The target was Csx3, a CRISPR-associated protein from Archaea.

Target sequence: MLSFKTRELDDFVLVHFEITSPIEPSILKSLKPPEVNPKKGVVLSGRGPVWLYGFLAHYYHPTAWVATYDPRLGAVVVQSHVPGVAPGDVFEINLEEVLV

Starting nanobody, numbered sequentially along the chain: QVQLQESGGGLVQPGGSLRLSCAASGFTLSSFGMSWVRQAPGEGREWVSYIRAKDGSTYYADSVKGRFTIARDNVKNTLYLLMDSLKSDDTAVYYCARAVGAPRTGGKLFSYDVWGQGTQVTVSS

Co-folded model of the target and the binder:
Amino acid sequence: MLSFKTRELDDFVLVHFEITSPIEPSILKSLKPPEVNPKKGVVLSGRGPVWLYGFLAHYYHPTAWVATYDPRLGAVVVQSHVPGVAPGDVFEINLEEVLV
Amino acid sequence: QVQLQESGGGLVQPGGSLRLSCAASGFTLSSFGMSWVRQAPGEGREWVSYIRAKDGSTYYADSVKGRFTIARDNVKNTLYLLMDSLKSDDTAVYYCARAVGAPRTGGKLFSYDVWGQGTQVTVSS
């Protein structure tokens, strides 16, 4: 079972997923991730397989930028269409406060 | 209720000094990164300074380096901006803001979830 939670902030939308039971790659055929403001960046977070992160990062590629959350580092930018944000940039995010 | 309240603004002559205060209530100031952000008339908001929660490291916009100092007093739960060598270009409303996202490596992106109401600083001869 795969579910999403979103939190919109001034400069980005947090897209958080939770997996409560095993998922198969075939879910991608019908998966519709949350719609977000495309003028903002997206931070992806959640414990899940590499292929899900690949899918979600591609899905959100039209947004201002896309980052993936690493618990050791923070949000790591993997793609950007805007000046001032570049792949390899890292943001600290207070996930506990954002996910409330 | 989480709130930020700025004070200490006013009229000052060029070359003068001023200390702004930002009283925090409803949360522990040192648990969050905090910024000062200013807005001049007819301009967008401009980041001024940031103090990191974890280690208290301080960061400044190039336009204020060497003149402004951000500090916090954890006993009073208050953030400060000490401004020296003021110029007319420093005229603005100054806001304190609580960060939920801040740059760590590269980039200049901040995200704030709580803002104060602002305090006016006017530098005029």
């Amino acid at each position: 079972m795969l579910s999403f939670k979103t939190r919109e902030l001034d400069d980005f939308v947090l897209v958080h997923f939770e997996i409560t039971s095993p998922i198969e790659p075939s879910i991608l055929k019908s998966l519709k991730p949350p719609e977000v403001n495309p003028k903002k960046g997206v931070v992806l977070s959640g414990r899940g397989p590499v292929w899900l992160y690949g899918f979600l990062a591609h899905y959100y590629h039209p947004t201002a930028w896309v980052a993936t959350y690493d618990p050791r580092l923070g949000a790591v930018v993997v793609q950007s269409h805007v000046p001032g944000v570049a792949p390899g940039d890292v943001f600290e995010i207070n996930l506990e406060e954002v996910l409330v | 209720q989480v709130q930020l309240q700025e004070s200490g603004g006013g009229l000052v002559q060029p070359g003068g000094s001023l200390r702004l205060s930002c009283a925090a209530s409803g949360f522990t100031l040192s648990s969050f990164g905090m910024s000062w952000v200013r807005q001049a008339p007819g301009e967008g908001r401009e980041w001024v300074s940031y103090i990191r929660a974890k280690d208290g490291s301080t960061y400044y916009a190039d336009s204020v380096k060497g003149r402004f100092t951000i500090a916090r007093d954890n006993v009073k739960n208050t953030l400060y901006l000490l401004m020296d060598s003021l110029k007319s270009d420093d005229t603005a409303v100054y806001y304190c803001a609580r960060a939920v996202g801040a740059p760590r490596t590269g980039g200049k992106l901040f995200s704030y979830d709580v803002w104060g109401q602002g305090t006016q600083v006017t530098v005029s001869s």

All structures and changes in binding described here were predicted by computation, and none was measured.

## Step 1: Positions 98 and 102

R98G/A102T replaced two CDR3 residues: Arg98, salt-bridged to target Glu97, and Ala102, hydrogen-bonded backbone to backbone with target Glu92. The variant scored below the starting design, which remained the baseline. No reliable pose emerged, although losing the charge pair plausibly contributed.

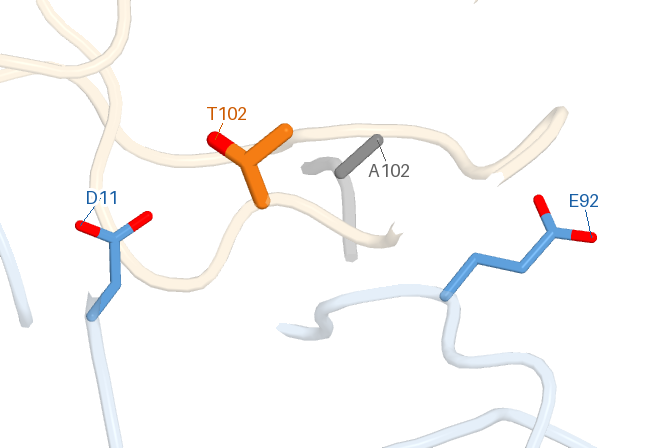
A102T near target Asp11 and Glu92, with the old side chain gray, the new one orange and target residues blue. Only one of the repeated predictions is pictured each time, with dashes for its possible hydrogen bonds; the text counts only contacts that most of the models share.

## Step 2: Positions 103 and 111

P103D/S111D put aspartates in place of Pro103, which grazed target Val90 and Phe91, and Ser111, which rested against target Phe12. It scored far below the baseline and could not be placed with confidence. Added negative charge probably suited this hydrophobic and acidic surface poorly.

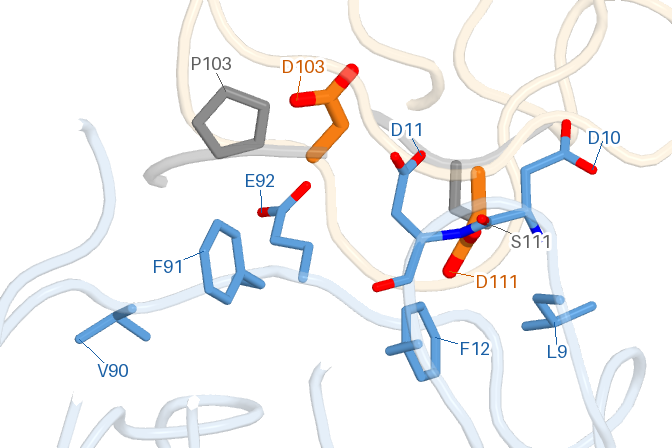
P103D/S111D overlaid on the baseline pose, near target Asp10, Phe12, Val90 and Phe91.

## Step 3: Positions 104 and 110

Before R104G/F110I, binder Arg104 bonded to the backbone of target Val90 and lay against Val90 and Glu92, while binder Phe110 brushed target Asp11. The pair scored below the baseline. Its pose was uncertain, but glycine may have sacrificed packing and loosened the loop.

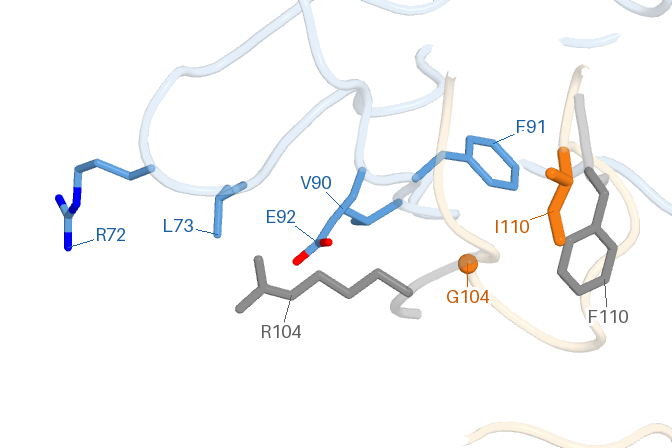
R104G/F110I with target Leu73, Val90 and Glu92.

## Step 4: Positions 103, 106 and 107

P103I/G106N/G107H altered residues in only light contact: Pro103 with target Val90 and Phe91, Gly106 with target Asp89, and Gly107 with target Gly84 and Asp89. The result fell below the baseline, without a dependable pose. The proline and glycines may have mattered for loop shape.

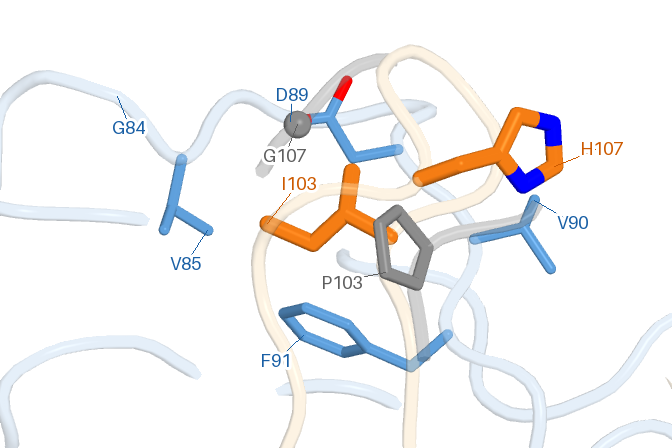
P103I and G107H with target Gly84, Asp89, Val90 and Phe91.

## Step 5: Positions 105, 107 and 109

T105K/G107N/L109H replaced Thr105, which met target Val90 through packing and a backbone bond, the lightly engaged Gly107, and Leu109, which leaned on target Asp11, Trp65 and Phe91. It scored below the baseline. New contacts could not be assigned, though histidine was perhaps too polar for the aromatic patch.

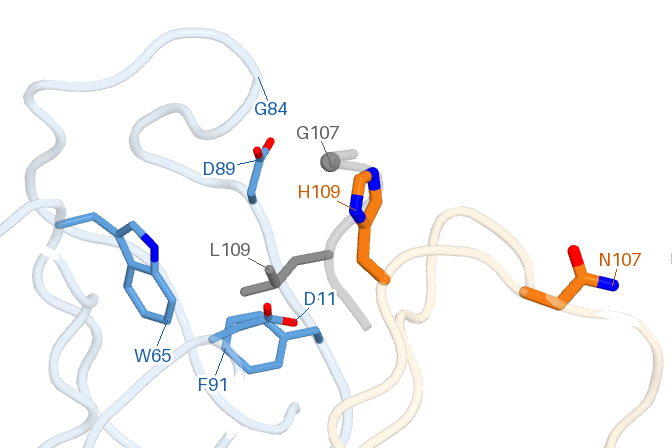
L109H and G107N with target Trp65, Asp89 and Phe91.

## Step 6: Positions 105 and 109

T105G/L109T removed the side chain beside target Val90 and shortened the one against target Trp65 and Phe91. This variant scored below the baseline and had no trustworthy pose. Reduced nonpolar contact at either site was a possible cause.

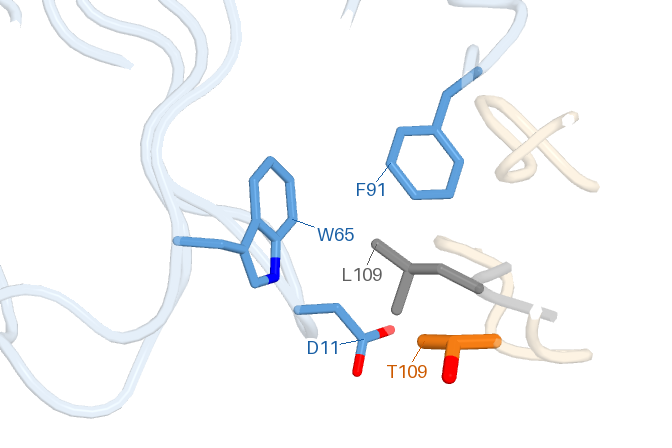
L109T overlaid on the baseline pose, with target Asp11, Trp65 and Phe91.

## Step 7: Positions 101 and 102

G101E/A102I enlarged Gly101, which skimmed target Glu92 and Ile93, and Ala102, the backbone partner of target Glu92. The score dropped far below the baseline. With the pose unresolved, crowding of the target strand and repulsion between glutamates were only conjectures.

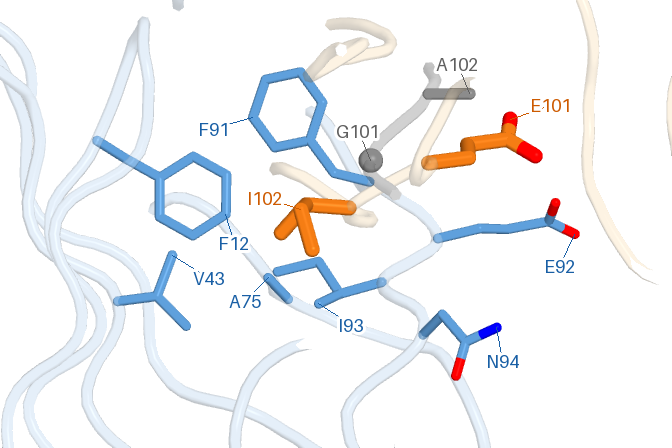
G101E/A102I overlaid on the baseline pose, near target Phe12, Glu92 and Ile93.

## Step 8: Positions 105 and 109 again

T105G/L109S again removed the threonine beside target Val90, now with serine replacing the leucine against target Trp65 and Phe91. It scored below the baseline, with no reliable placement. Position 109 seemed to prefer a hydrophobic residue, although steps 6 and 8 shared T105G, which could also explain both.

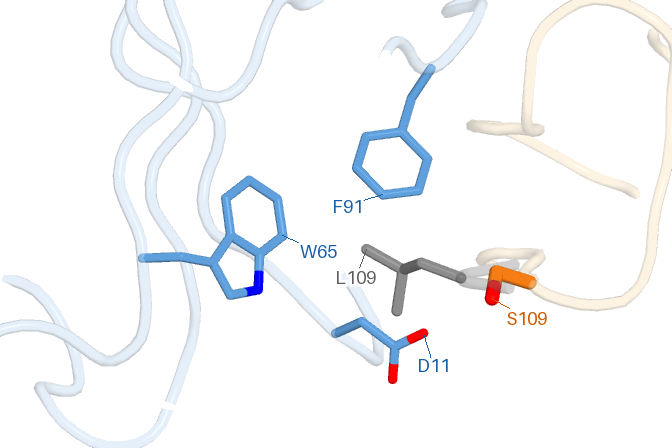
L109S with target Asp11, Trp65 and Phe91.

## Step 9: Positions 101, 102 and 109

G101A/A102G/L109I added a methyl group beside target Glu92 and Ile93, removed one from the backbone partner of Glu92, and reshaped the side chain against target Asp11, Trp65 and Phe91. The design scored far above the baseline and took its place.

Binder Ala101 now nestled against target Phe12 and Ile93, binder Gly102 kept the backbone bond, and binder Ile109 contacted target Phe12, Trp65, Val85 and Phe91. Further along the loop, Phe110 and Tyr112 gained backbone hydrogen bonds to target Asp11 and Asp10, respectively, and binder Ser111 shifted from target Phe12 to Asp10. A closer hydrophobic fit probably reseated the loop, but no single replacement could be credited.

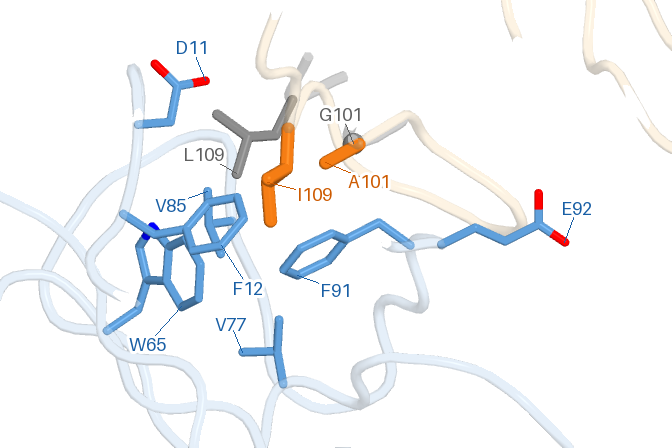
L109I and G101A with target Phe12, Trp65, Val85 and Phe91.

## Step 10: Positions 101, 105 and 112

A101L/T105F/Y112N changed Ala101, seated on target Phe12 and Ile93, along with binder Thr105 and Tyr112, whose backbones bonded to target Val90 and Asp10. It scored below the new baseline.

Binder Phe105 kept its bond and added packing with target Val90, but binder Leu101 traded target Ile93 for Phe91, and binder Asn112 held no steady contact. The binder's Ile109 lost target Phe12 and Trp65, and its Phe110 lost the bond to target Asp11. The larger leucine may have displaced its neighbors.

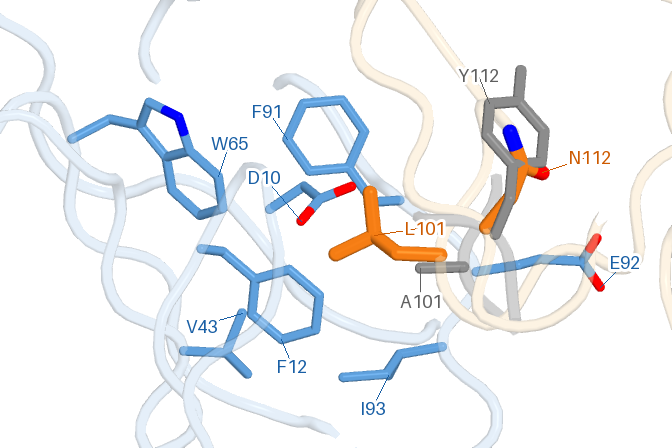
A101L and Y112N with target Asp10, Phe12, Phe91 and Ile93.

## Step 11: Positions 102 and 109

G102P/I109P placed prolines at the backbone partner of target Glu92 and at the residue covering the target's aromatic patch. The variant scored far below the baseline, and its pose was undetermined. Proline lacks an amide hydrogen and restricts the backbone, so it likely disrupted strand pairing, packing or both.

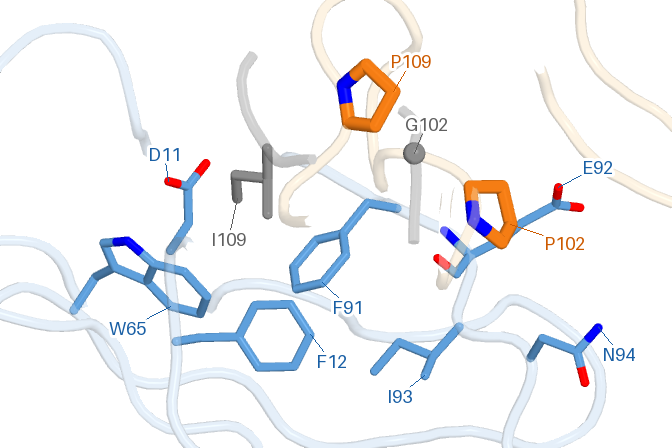
G102P/I109P overlaid on the baseline pose, near target Phe12, Trp65, Phe91 and Glu92.

## Step 12: Positions 32 and 113

F32Y/D113S changed two neighbors of target Glu97: Phe32 of CDR1, which lay against it, and Asp113 of CDR3, which held a like charge nearby. Scoring above the baseline, this design was carried forward. Binder Ser113 hydrogen-bonded to target Glu97, while binder Tyr32 only brushed target Asn94 and Glu97. Exchanging repulsion for a hydrogen bond was the likeliest benefit, though neither replacement was tested alone.

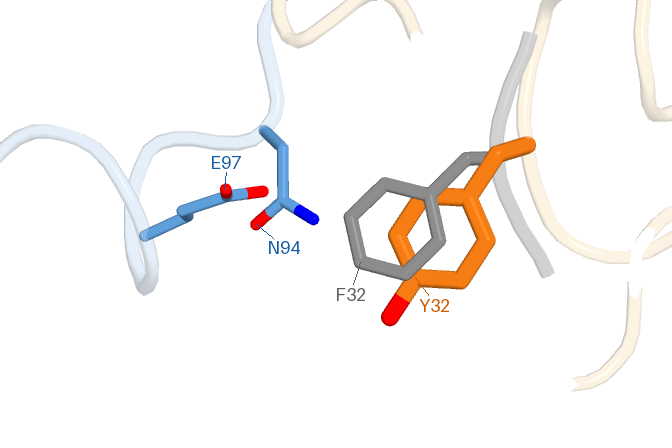
F32Y with target Asn94 and Glu97.

## Step 13: Positions 100 and 109

V100R/I109N replaced Val100, which bonded to the backbone of target Asn94 and touched Glu97 and Val98, together with binder Ile109 on the aromatic patch. It scored far below the baseline. No convincing pose was found, perhaps because polar groups were costly to bury at these sites.

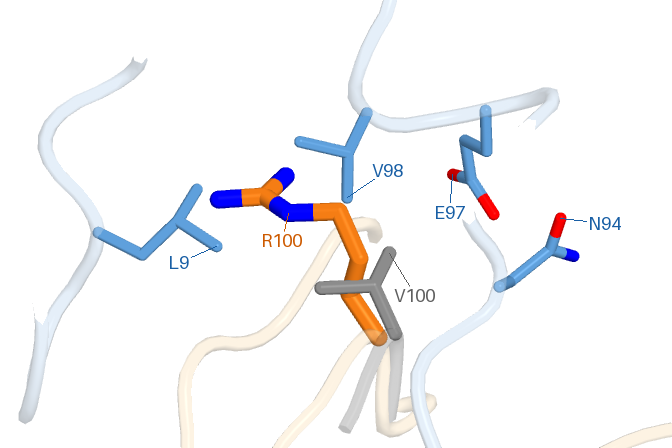
V100R overlaid on the baseline pose, with target Leu9, Asn94, Glu97 and Val98.

## Step 14: Positions 100 and 103

V100L/P103F enlarged the valine against target Glu97 and Val98 and the proline grazing target Val90 and Phe91. The pair came in below the baseline. Binder Leu100 kept the valine's contacts and also reached target Leu9, while binder Phe103 remained peripheral. These contacts did not explain the decline.

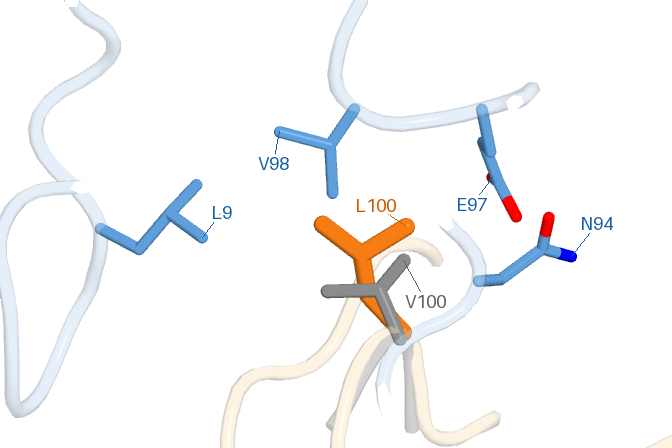
V100L with target Leu9, Asn94, Glu97 and Val98.

## Step 15: Positions 102, 107 and 109

G102A/G107A/I109L restored the starting residues opposite target Glu92 and the aromatic patch, and replaced binder Gly107, whose backbone by now bonded to target Asp89. It scored below the baseline.

Binder Ala107 added packing with target Val85 and Asp89, and binder Leu109 touched target Asp11 instead of Val85. Binder Ala101 lost target Ile93, and the backbone bonds to target Asp10 and Asp11 disappeared. This partial undoing of step 9 suggested that one or both reversions were responsible.

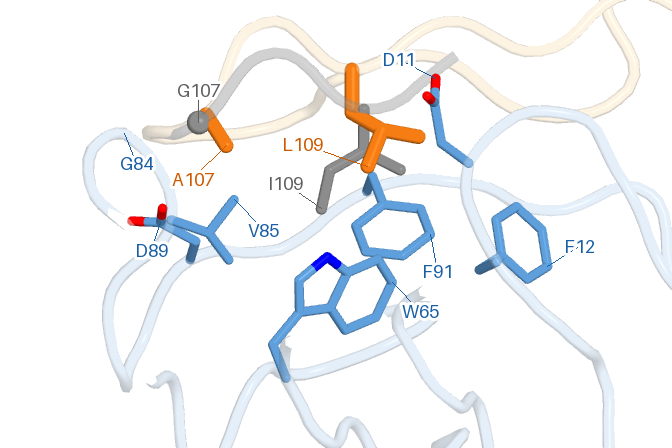
I109L and G107A with target Asp11, Trp65, Val85, Asp89 and Phe91.

## Step 16: Positions 101 and 105

A101P/T105G exchanged the alanine against target Phe12 and Ile93 and the threonine paired with target Val90. The result lay far below the baseline and lacked a reliable pose. Both replacements change backbone preferences and may have misaligned the loop with the target strand.

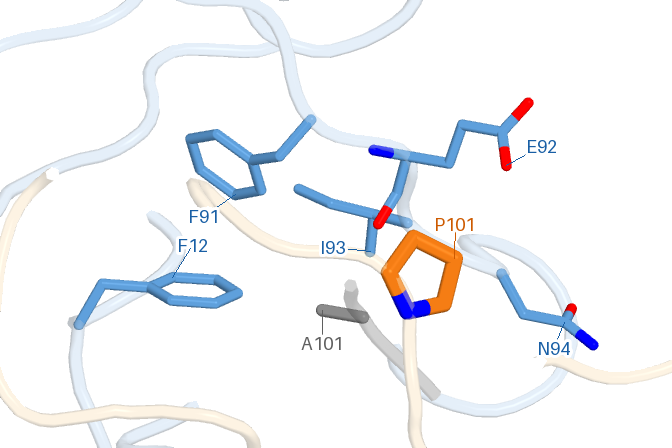
A101P overlaid on the baseline pose, near target Phe12, Glu92 and Ile93.

## Step 17: Positions 101 and 106

A101I/G106K enlarged the same alanine, beside target Phe12 and Ile93, and binder Gly106, which scarcely reached target Asp89. It scored far below the baseline. Its pose was uncertain, but isoleucine may have overfilled the space, as suspected for leucine in step 10.

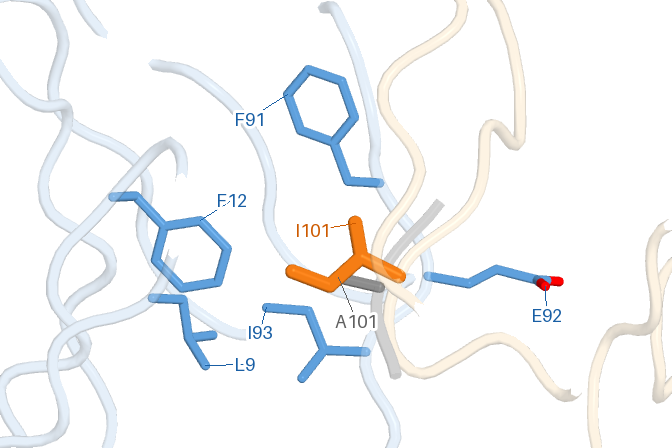
A101I with target Leu9, Phe12, Phe91 and Ile93.

## Step 18: Positions 104 and 107

R104K/G107A replaced Arg104, which lay along target Leu73, Val90 and Glu92 and bonded to the backbones of Leu73 and Val90, and binder Gly107, bonded to target Asp89. The variant scored above the baseline and was kept.

These hydrogen bonds persisted. Binder Lys104 gave up packing with target Leu73, while binder Ala107 settled against target Val85 and Asp89. The added methyl plausibly helped, having perhaps been outweighed by the reversions in step 15, but its effect could not be separated from the lysine's.

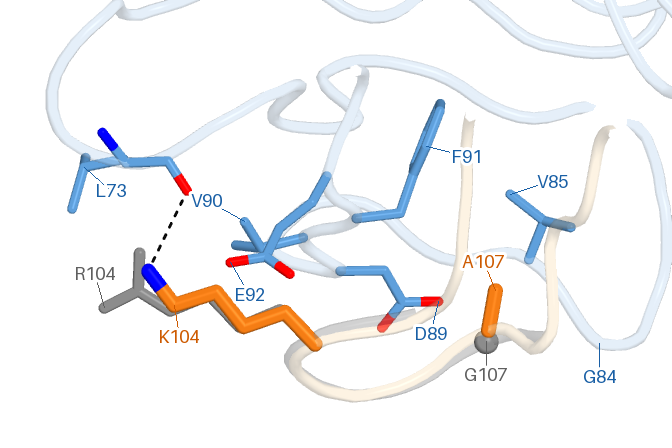
R104K/G107A with target Leu73, Val85, Asp89, Val90 and Glu92.

## What the predictions favored

The best design came from step 18. It carried F32Y/G101A/A102G/R104K/G107A/L109I/D113S and scored far above the start, with a confidently predicted interface.

Final sequence: QVQLQESGGGLVQPGGSLRLSCAASGFTLSSYGMSWVRQAPGEGREWVSYIRAKDGSTYYADSVKGRFTIARDNVKNTLYLLMDSLKSDDTAVYYCARAVAGPKTGAKIFSYSVWGQGTQVTVSS

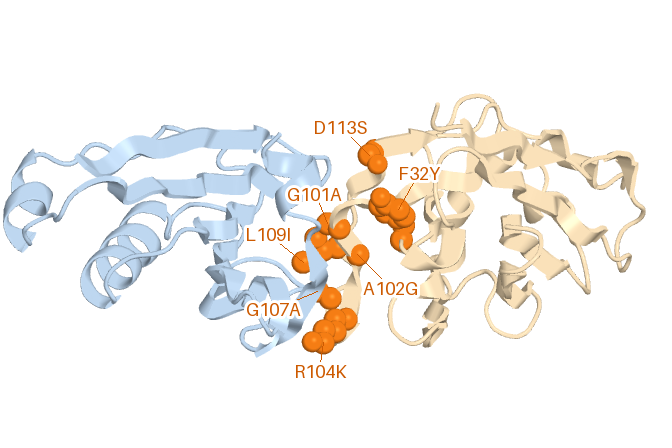
The final complex, with the target pale blue, the binder pale orange and side chains that differ from the start as orange spheres.

The predictions favored a CDR3 whose backbone, at positions 100, 102, 104 and 105, paired with target Asn94, Glu92 and Val90, with further backbone bonds to target Asp89, Asp10 and Asp11. Compact nonpolar side chains completed the fit: valine at 100 against target Val98, alanine at 101 against target Phe12 and Ile93, alanine at 107 against target Val85, and isoleucine at 109 on target Phe12, Trp65 and Phe91, accompanied by glycine at 102.

The target's acidic groups were best met by positive or neutral polar partners: binder Arg52 and Lys104 beside target Glu92, and binder Arg98 and Ser113 beside target Glu97.

Because replacements always came in groups, the cautions were inferences. The predictions disfavored added acidic residues, bulk at 101, polar residues at 109, prolines at 101, 102 or 109, loss of binder Pro103, and glycine at 98, 104 or 105.